A phenylalanine sits on a helix of this target, among glutamates and a lysine, offering a greasy spot in charged surroundings. The protein is a PIN domain nuclease from a toxin-antitoxin system of the Bacteroidota/Chlorobiota group, and the binder is a nanobody.

Target: MPFLLDTHTFIWFINGDPNLPKGVIKEIQSLKNQCFISIASIWEIAIKSKLGKLSFSGGFDKLEEFLTENQIEILPITFNHIQTLNELDFQHRDPFDRILIAQGISEKITILTMDQNFKLYNVTVLW

Starting nanobody: EVQLVESGGGVVQPGGSLRLSCVASRIDFEFSALAWYRQTPGNQRDWLATINFLGNTNYADSVKGRFTVSRDNAKNTVYLQMNSLRPEDTALYYCRDQNKGYWGQGTLVTVSS

Predicted starting complex, target first:
Amino acid sequence: MPFLLDTHTFIWFINGDPNLPKGVIKEIQSLKNQCFISIASIWEIAIKSKLGKLSFSGGFDKLEEFLTENQIEILPITFNHIQTLNELDFQHRDPFDRILIAQGISEKITILTMDQNFKLYNVTVLW
Amino acid sequence: EVQLVESGGGVVQPGGSLRLSCVASRIDFEFSALAWYRQTPGNQRDWLATINFLGNTNYADSVKGRFTVSRDNAKNTVYLQMNSLRPEDTALYYCRDQNKGYWGQGTLVTVSS
């Protein structure tokens, strides 16, 4: 089953945050699932790291190896994703969340997120 | 399969120090986030500290300033340096691979008054 991690879930996974539920970890690690992280989430992480809001100094080269070791693929942004994004209501203002929602809708991928605001849109979420 | 083995537990007086070790058996150790937990009888395992694959650390308020987590990737080992130990630190201490969810067997720390 394909899953798209939201940025917060991915950061918790990178950091080994104790608040990441066992059920979510099991889904990420299951060989029957394909886990994705959006290139938009990678961009958001780069911004947060540069602003000092995420300790990730020197980590971008290692991030690609981390993804490989955990069998997480990068999901690129396509024109179809942008078309879907352009049709979303402005219920939610975070541009990074909005593109993740658009990717989830367009690709019919379930998003692993604790954020209840994702439920305002026609996308499946799991937590 | 990741296998985690803790060691270094023992009996220590209040105010004393101990260093716990956890050795992982897999090469992907350098890309794992590793954590220490502890458990008293009848209670859930309490999170204490985590060190991510880049060496960044985070601590529970109850141990901040007294405990230090570190890693040695060449030895596939994560450490917990425990200083200023108190009787309430008496527990079974576990290390955990936070990405894969594996637990070690635990090592017992007893702080006797």

All structures and binding effects here are computed, and none comes from an experiment. Residues are numbered sequentially along each chain, without an antibody numbering scheme. Every mutation is in the nanobody, and each mutant is compared with the template, the best design so far.

## Positions 50 and 100

Problem: Binder Thr50 in CDR2 rests against target Gly16, while Lys100 in CDR3 grazes target Gln29 and Asn70. What does T50L/K100R do?

Solution: Predicted binding is far weaker, and no reliable pose emerges. Leucine may crowd the glycine's loop, but either mutation could be responsible.

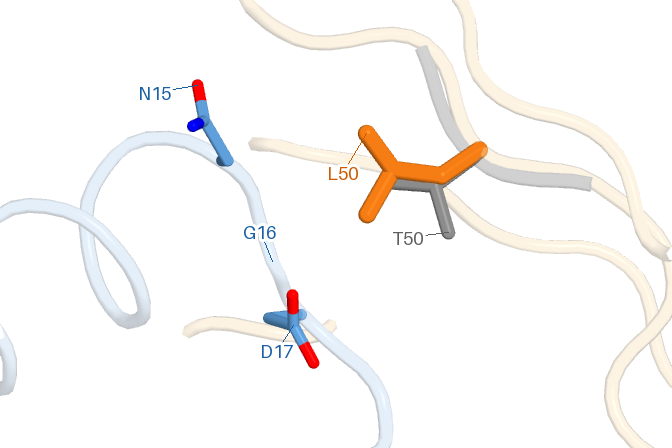
T50L overlaid on the template's pose near target Asn15, Gly16 and Asp17, with the old side chain gray, the new one orange and the target blue. These views use one predicted model apiece and draw its polar contacts as dashes; the text follows the consensus of the predictions, so the two can differ.

## Position 33

Problem: Binder Ala33 in CDR1 lightly touches target Ile14, Asn15 and Gly16. Is there room for A33W?

Solution: It is predicted to destabilize the complex severely, leaving no trustworthy pose. The gap over this stretch of target is probably too shallow for an indole ring.

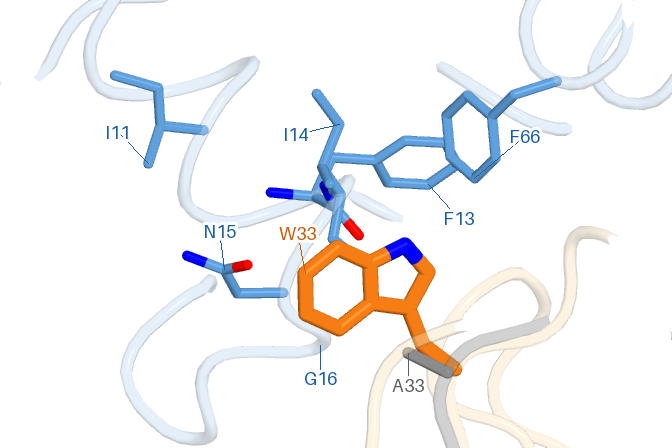
A33W overlaid on the template's pose near target Ile14, Asn15 and Gly16.

## Position 53

Problem: Binder Phe53 in CDR2 lies against target Ile14 and Phe66. How does F53I fare on this hydrophobic patch?

Solution: The predicted loss is large, and the nanobody cannot be placed with confidence. Isoleucine is greasy too, but likely lacks the ring's reach and flat face.

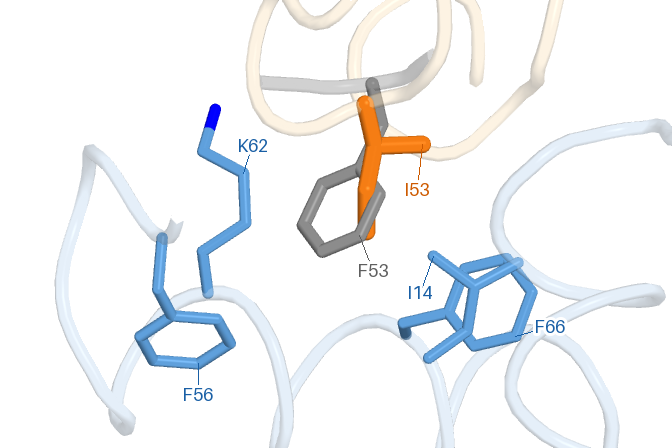
F53I beside target Ile14, Phe56, Lys62 and Phe66.

## Position 56

Problem: Binder Asn56 in CDR2 leans on target Ser55. What follows from adding a charge with N56D?

Solution: The mutation is predicted to strengthen binding, and joins the template. Asp56 only brushes target Ser55, Phe56 and Ser57, so its contacts here do not explain the gain.

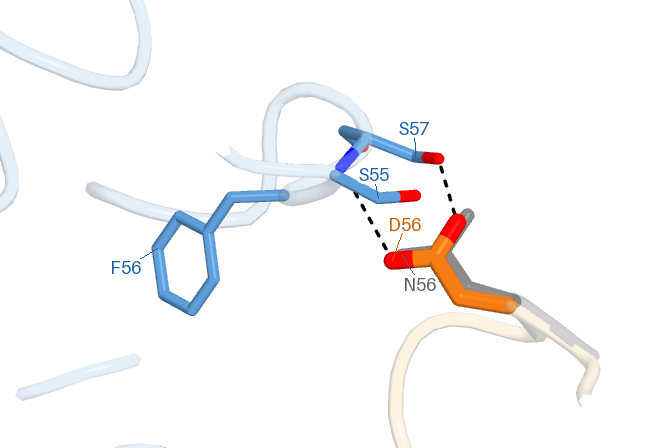
N56D beside target Ser55, Phe56 and Ser57.

## Position 58

Problem: Binder Asn58 in CDR2 has no lasting contact with the target. Does N58Q make a difference?

Solution: Predicted binding is stronger, so Gln58 is carried forward. It just reaches target Asn15 and Asp17, suggesting that the extra methylene brings its amide within range of polar partners.

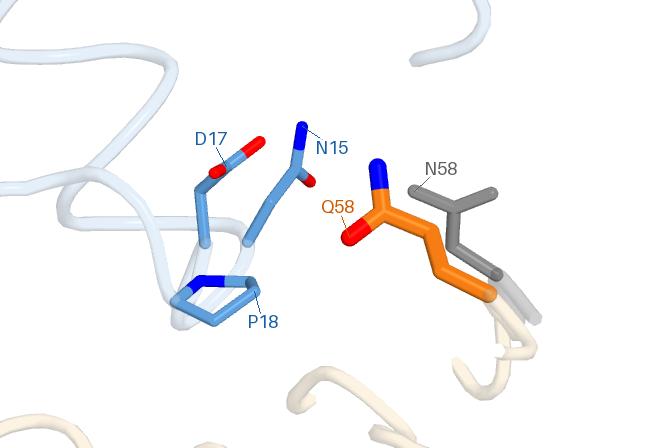
N58Q near target Asn15, Asp17 and Pro18.

## Positions 31 and 53

Problem: In the template, binder Phe31 in CDR1 covers target Lys62, Glu65, Phe66 and Glu69, and Phe53 meets Ile14, Lys62 and Phe66. What happens when F31Y/F53Y gives each ring a hydroxyl?

Solution: The pair is predicted to diminish binding sharply, with no dependable pose. A hydroxyl may be buried without a partner, though this mutant cannot say which.

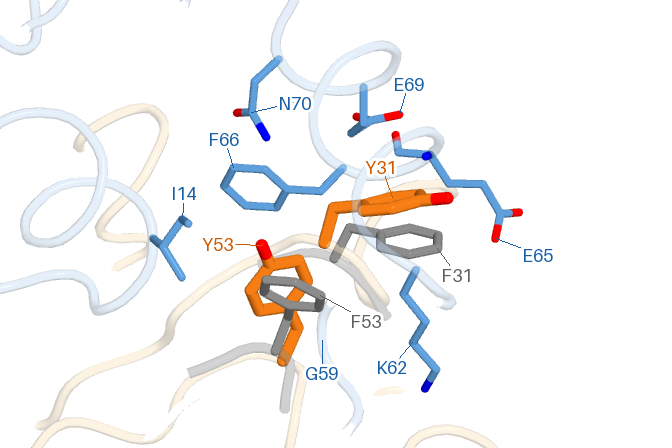
F31Y/F53Y overlaid on the template's pose around target Ile14, Lys62, Glu65, Phe66 and Glu69.

## Position 31

Problem: Binder Phe31 spans the target helix from Lys62 to Glu69. What does removing its ring with F31L do?

Solution: Predicted binding is about the same, and the template keeps Phe31. Leu31 contacts target Glu65 and Glu69, while binder Asn99 picks up target Phe66 and binder Gln58 hydrogen-bonds to target Asp17. These additions may offset the smaller footprint.

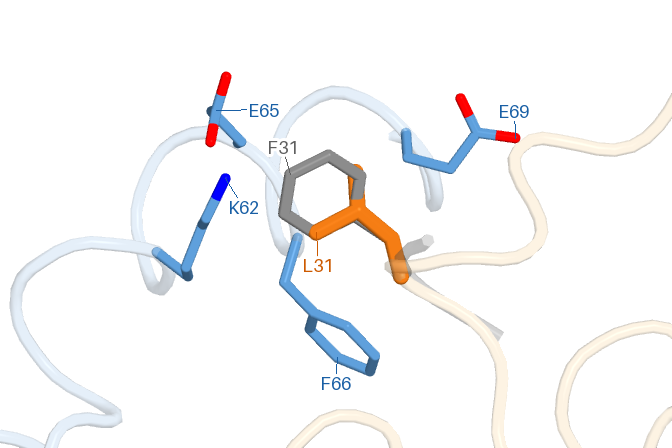
F31L against target Lys62, Glu65, Phe66 and Glu69.

## Positions 33 and 50

Problem: Binder Ala33 skims target Ile14 through Gly16, and binder Thr50 sits on Gly16. How does A33M/T50Y fare?

Solution: It brings a large predicted loss and no credible pose. The mutations cannot be separated, but crowding near Gly16 would fit this and both earlier enlargements at these positions.

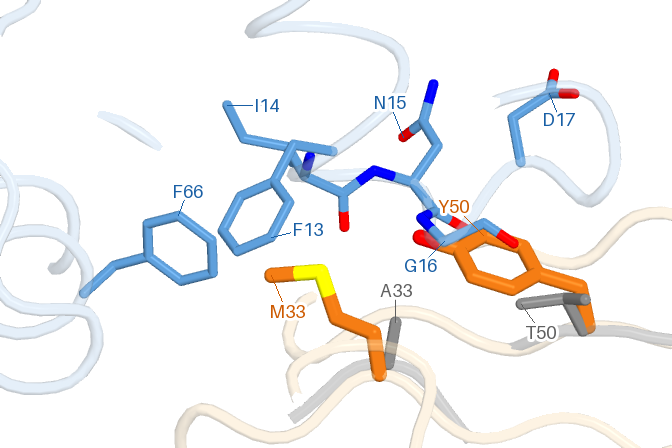
A33M/T50Y overlaid on the template's pose near target Ile14, Asn15, Gly16 and Asp17.

## A flexible chain at 53

Problem: Binder Phe53 touches target Ile14, Lys62 and Phe66. Can F53M do the same job?

Solution: Methionine is predicted to weaken binding greatly. It holds on to Phe66 alone. As with isoleucine, hydrophobicity seems insufficient without a broad ring to bridge the patch.

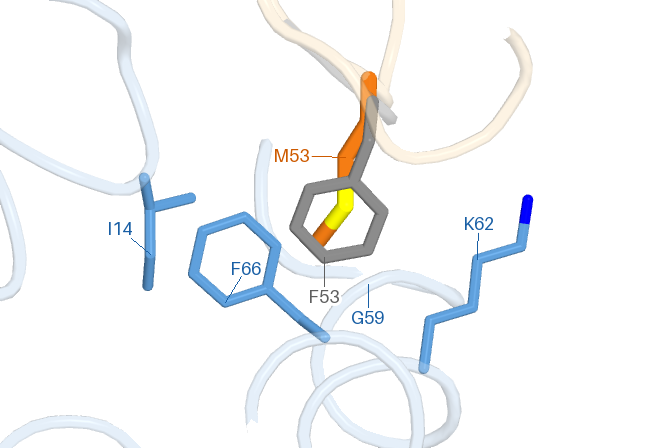
F53M among target Ile14, Gly59, Lys62 and Phe66.

## Positions 28 and 31

Problem: Binder Asp28 in CDR1 sits against the like-charged target Glu69, and Phe31 covers the neighboring helix surface. What does D28N/F31L do?

Solution: The pair is predicted to boost binding, and both mutations enter the template. Asn28 hydrogen-bonds to Glu69, and Leu31 lies on target Lys62, Glu65 and Glu69. The Gln58 and Asn99 contacts seen with F31L return. Since F31L alone was neutral, the gain probably comes from trading repulsion for a hydrogen bond at 28.

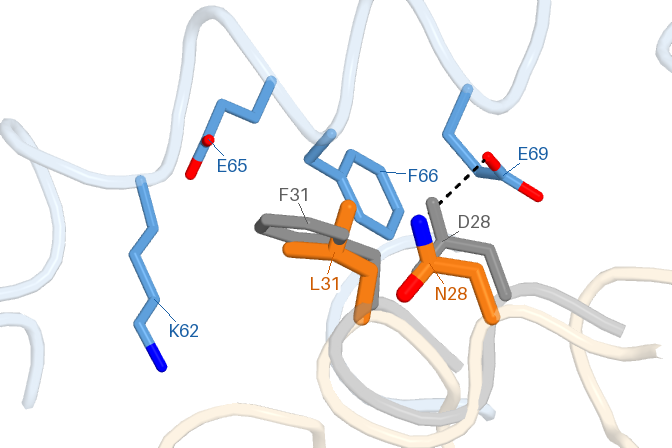
D28N/F31L beside target Lys62, Glu65, Phe66 and Glu69.

## Position 28

Problem: Binder Asn28 touches target Glu69 and hydrogen-bonds to it. How does the uncharged, nonpolar N28L compare?

Solution: Predicted binding is weaker. Leu28 still touches Glu69 but cannot hydrogen-bond to it, and binder Lys100 loses contact with target Gln29. The glutamate appears to favor a donor over a merely neutral neighbor.

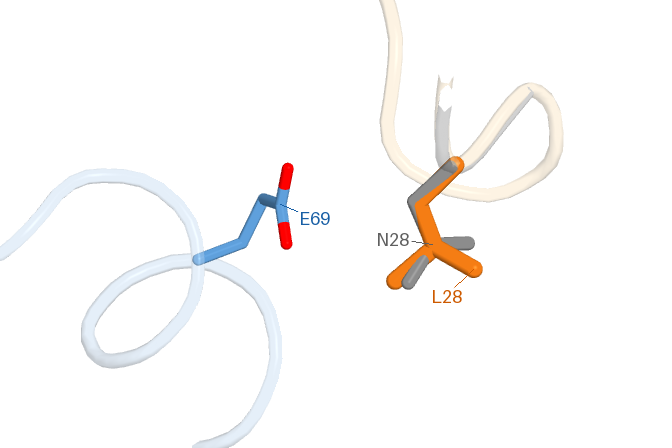
N28L beside target Glu69.

## Position 99

Problem: Binder Asn99 in CDR3 nestles against target Phe13 and Phe66, hydrogen-bonds to the Phe13 backbone, and uses its own backbone to bond with target Gln29. What does N99Y do among these rings?

Solution: It is predicted to destabilize the complex. Tyr99 touches both rings and bonds to the backbone of target Phe13 and Ile14, and binder Glu30 gains a salt bridge with target Lys62. However, the Gln29 bond disappears and binder Asn28 leaves Glu69. The larger residue probably shifts the nanobody, costing more than it adds.

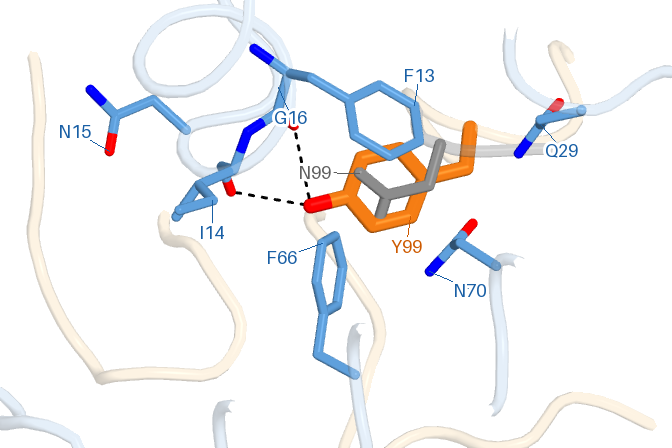
N99Y among target Phe13, Ile14, Gln29 and Phe66.

## Position 96

Problem: Binder Arg96 in CDR3 makes only glancing contact with target Ile25. Does R96Q matter?

Solution: The result is a predicted loss. Gln96 has no stable target contact, but so faint a touch explains little. Arginine may help through its charge or by supporting the loop.

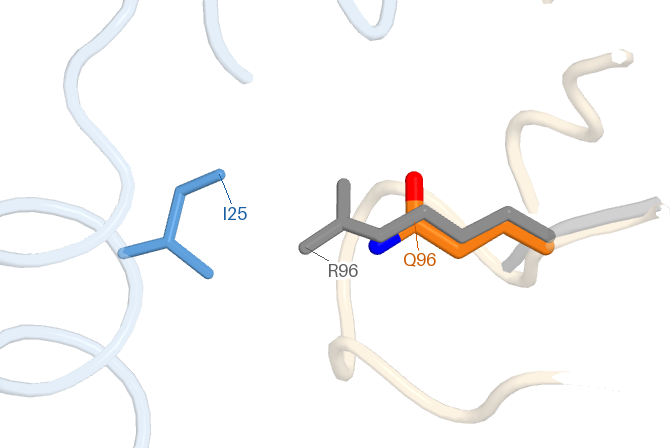
R96Q near target Ile25.

## Positions 54 and 99

Problem: Binder Leu54 in CDR2 rests on target Phe56 and Gly59, and Asn99 engages target Phe13, Gln29 and Phe66. What comes of L54I/N99S?

Solution: Predicted binding is much weaker. Ile54 keeps those neighbors and adds target Gly58, whereas Ser99 retains only the backbone bond to Gln29. Binder Lys100 also loses Gln29 and its salt bridge with target Glu69. Serine looks too short for the site, although neither mutation is tested alone.

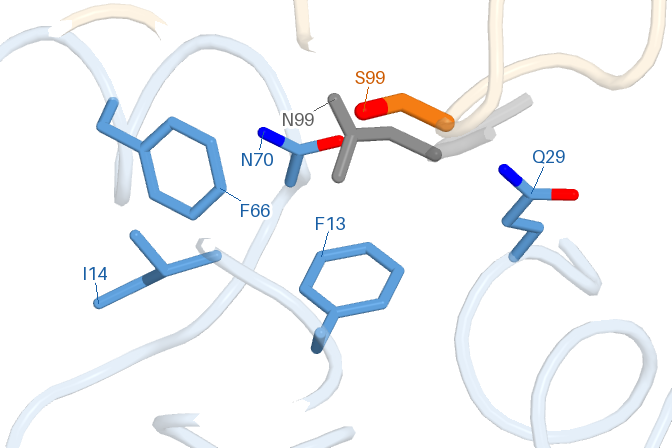
N99S near target Phe13, Gln29 and Phe66.

## Revisiting 31 and 53

Problem: Binder Leu31 lies on target Lys62, Glu65 and Glu69, and Phe53 on Ile14, Lys62 and Phe66. How does L31M/F53V fare?

Solution: The pair is predicted to diminish binding. Met31 adds Phe66 to leucine's contacts, but Val53 merely grazes Lys62, and binder Asp56 loses the hydrogen bond it makes to target Ser55 in this template. The missing ring is the likely cost. Met31 may cushion it, since the single mutations at 53 had larger predicted losses.

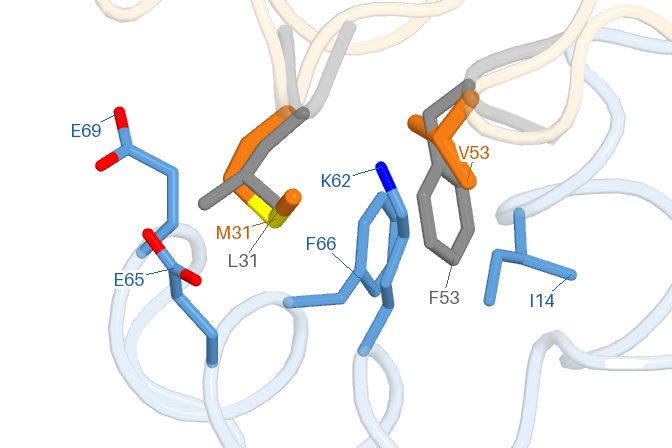
L31M/F53V around target Ile14, Lys62, Glu65, Phe66 and Glu69.

## A charge at 31

Problem: Binder Leu31 touches target Glu65, Glu69 and Lys62. What does a positive charge do here, in L31K?

Solution: It is predicted to weaken binding greatly. Lys31 meets both glutamates without forming a salt bridge and leaves Lys62, while binder Lys100 loses target Gln29. Partly burying a charge near Lys62 may be costly where a nonpolar residue can simply lie along the side chains' hydrocarbon stems.

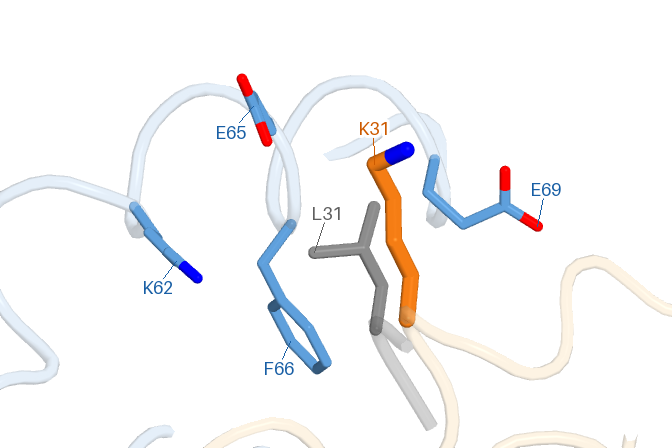
L31K against target Lys62, Glu65, Phe66 and Glu69.

## What the target wants

The best design carries D28N/F31L/N56D/N58Q. Its predicted binding is far stronger than the starting nanobody's, and its interface is modelled with confidence.

Final nanobody: EVQLVESGGGVVQPGGSLRLSCVASRINFELSALAWYRQTPGNQRDWLATINFLGDTQYADSVKGRFTVSRDNAKNTVYLQMNSLRPEDTALYYCRDQNKGYWGQGTLVTVSS

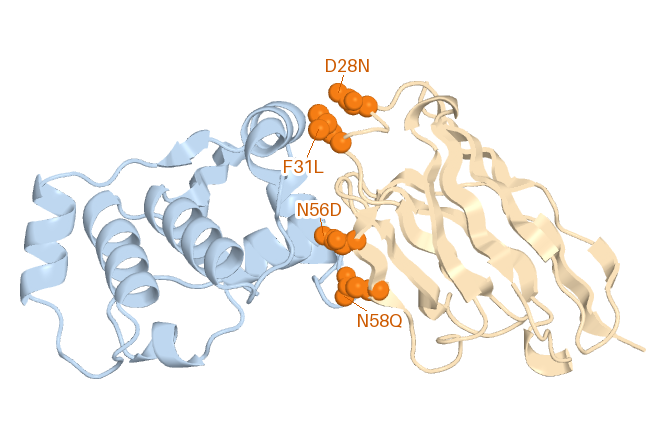
The final complex, with the target pale blue, the binder pale orange and side chains that differ from the start as orange spheres.

At the hydrophobic center, the predictions favor phenylalanine at binder position 53, bridging target Ile14, Lys62 and Phe66. They prefer asparagine at 99, which bonds to the target backbone at Phe13 without tyrosine's bulk. Position 31 suits a nonpolar side chain, with leucine and phenylalanine about equal.

Around the rim, the predictions favor polar partners: binder Asn28 for target Glu69, Asp56 for Ser55 and Gln58 for Asp17, each hydrogen-bonded in the final model. Binder Arg96 is worth retaining, and Lys100 supplies a salt bridge to target Glu69.

The predictions argue against an acid or leucine at 28, lysine at 31 and aliphatic substitutes at 53. They also discourage bulk near target Gly16, clearly at binder position 33 and more tentatively at 50, which changes only alongside other mutations.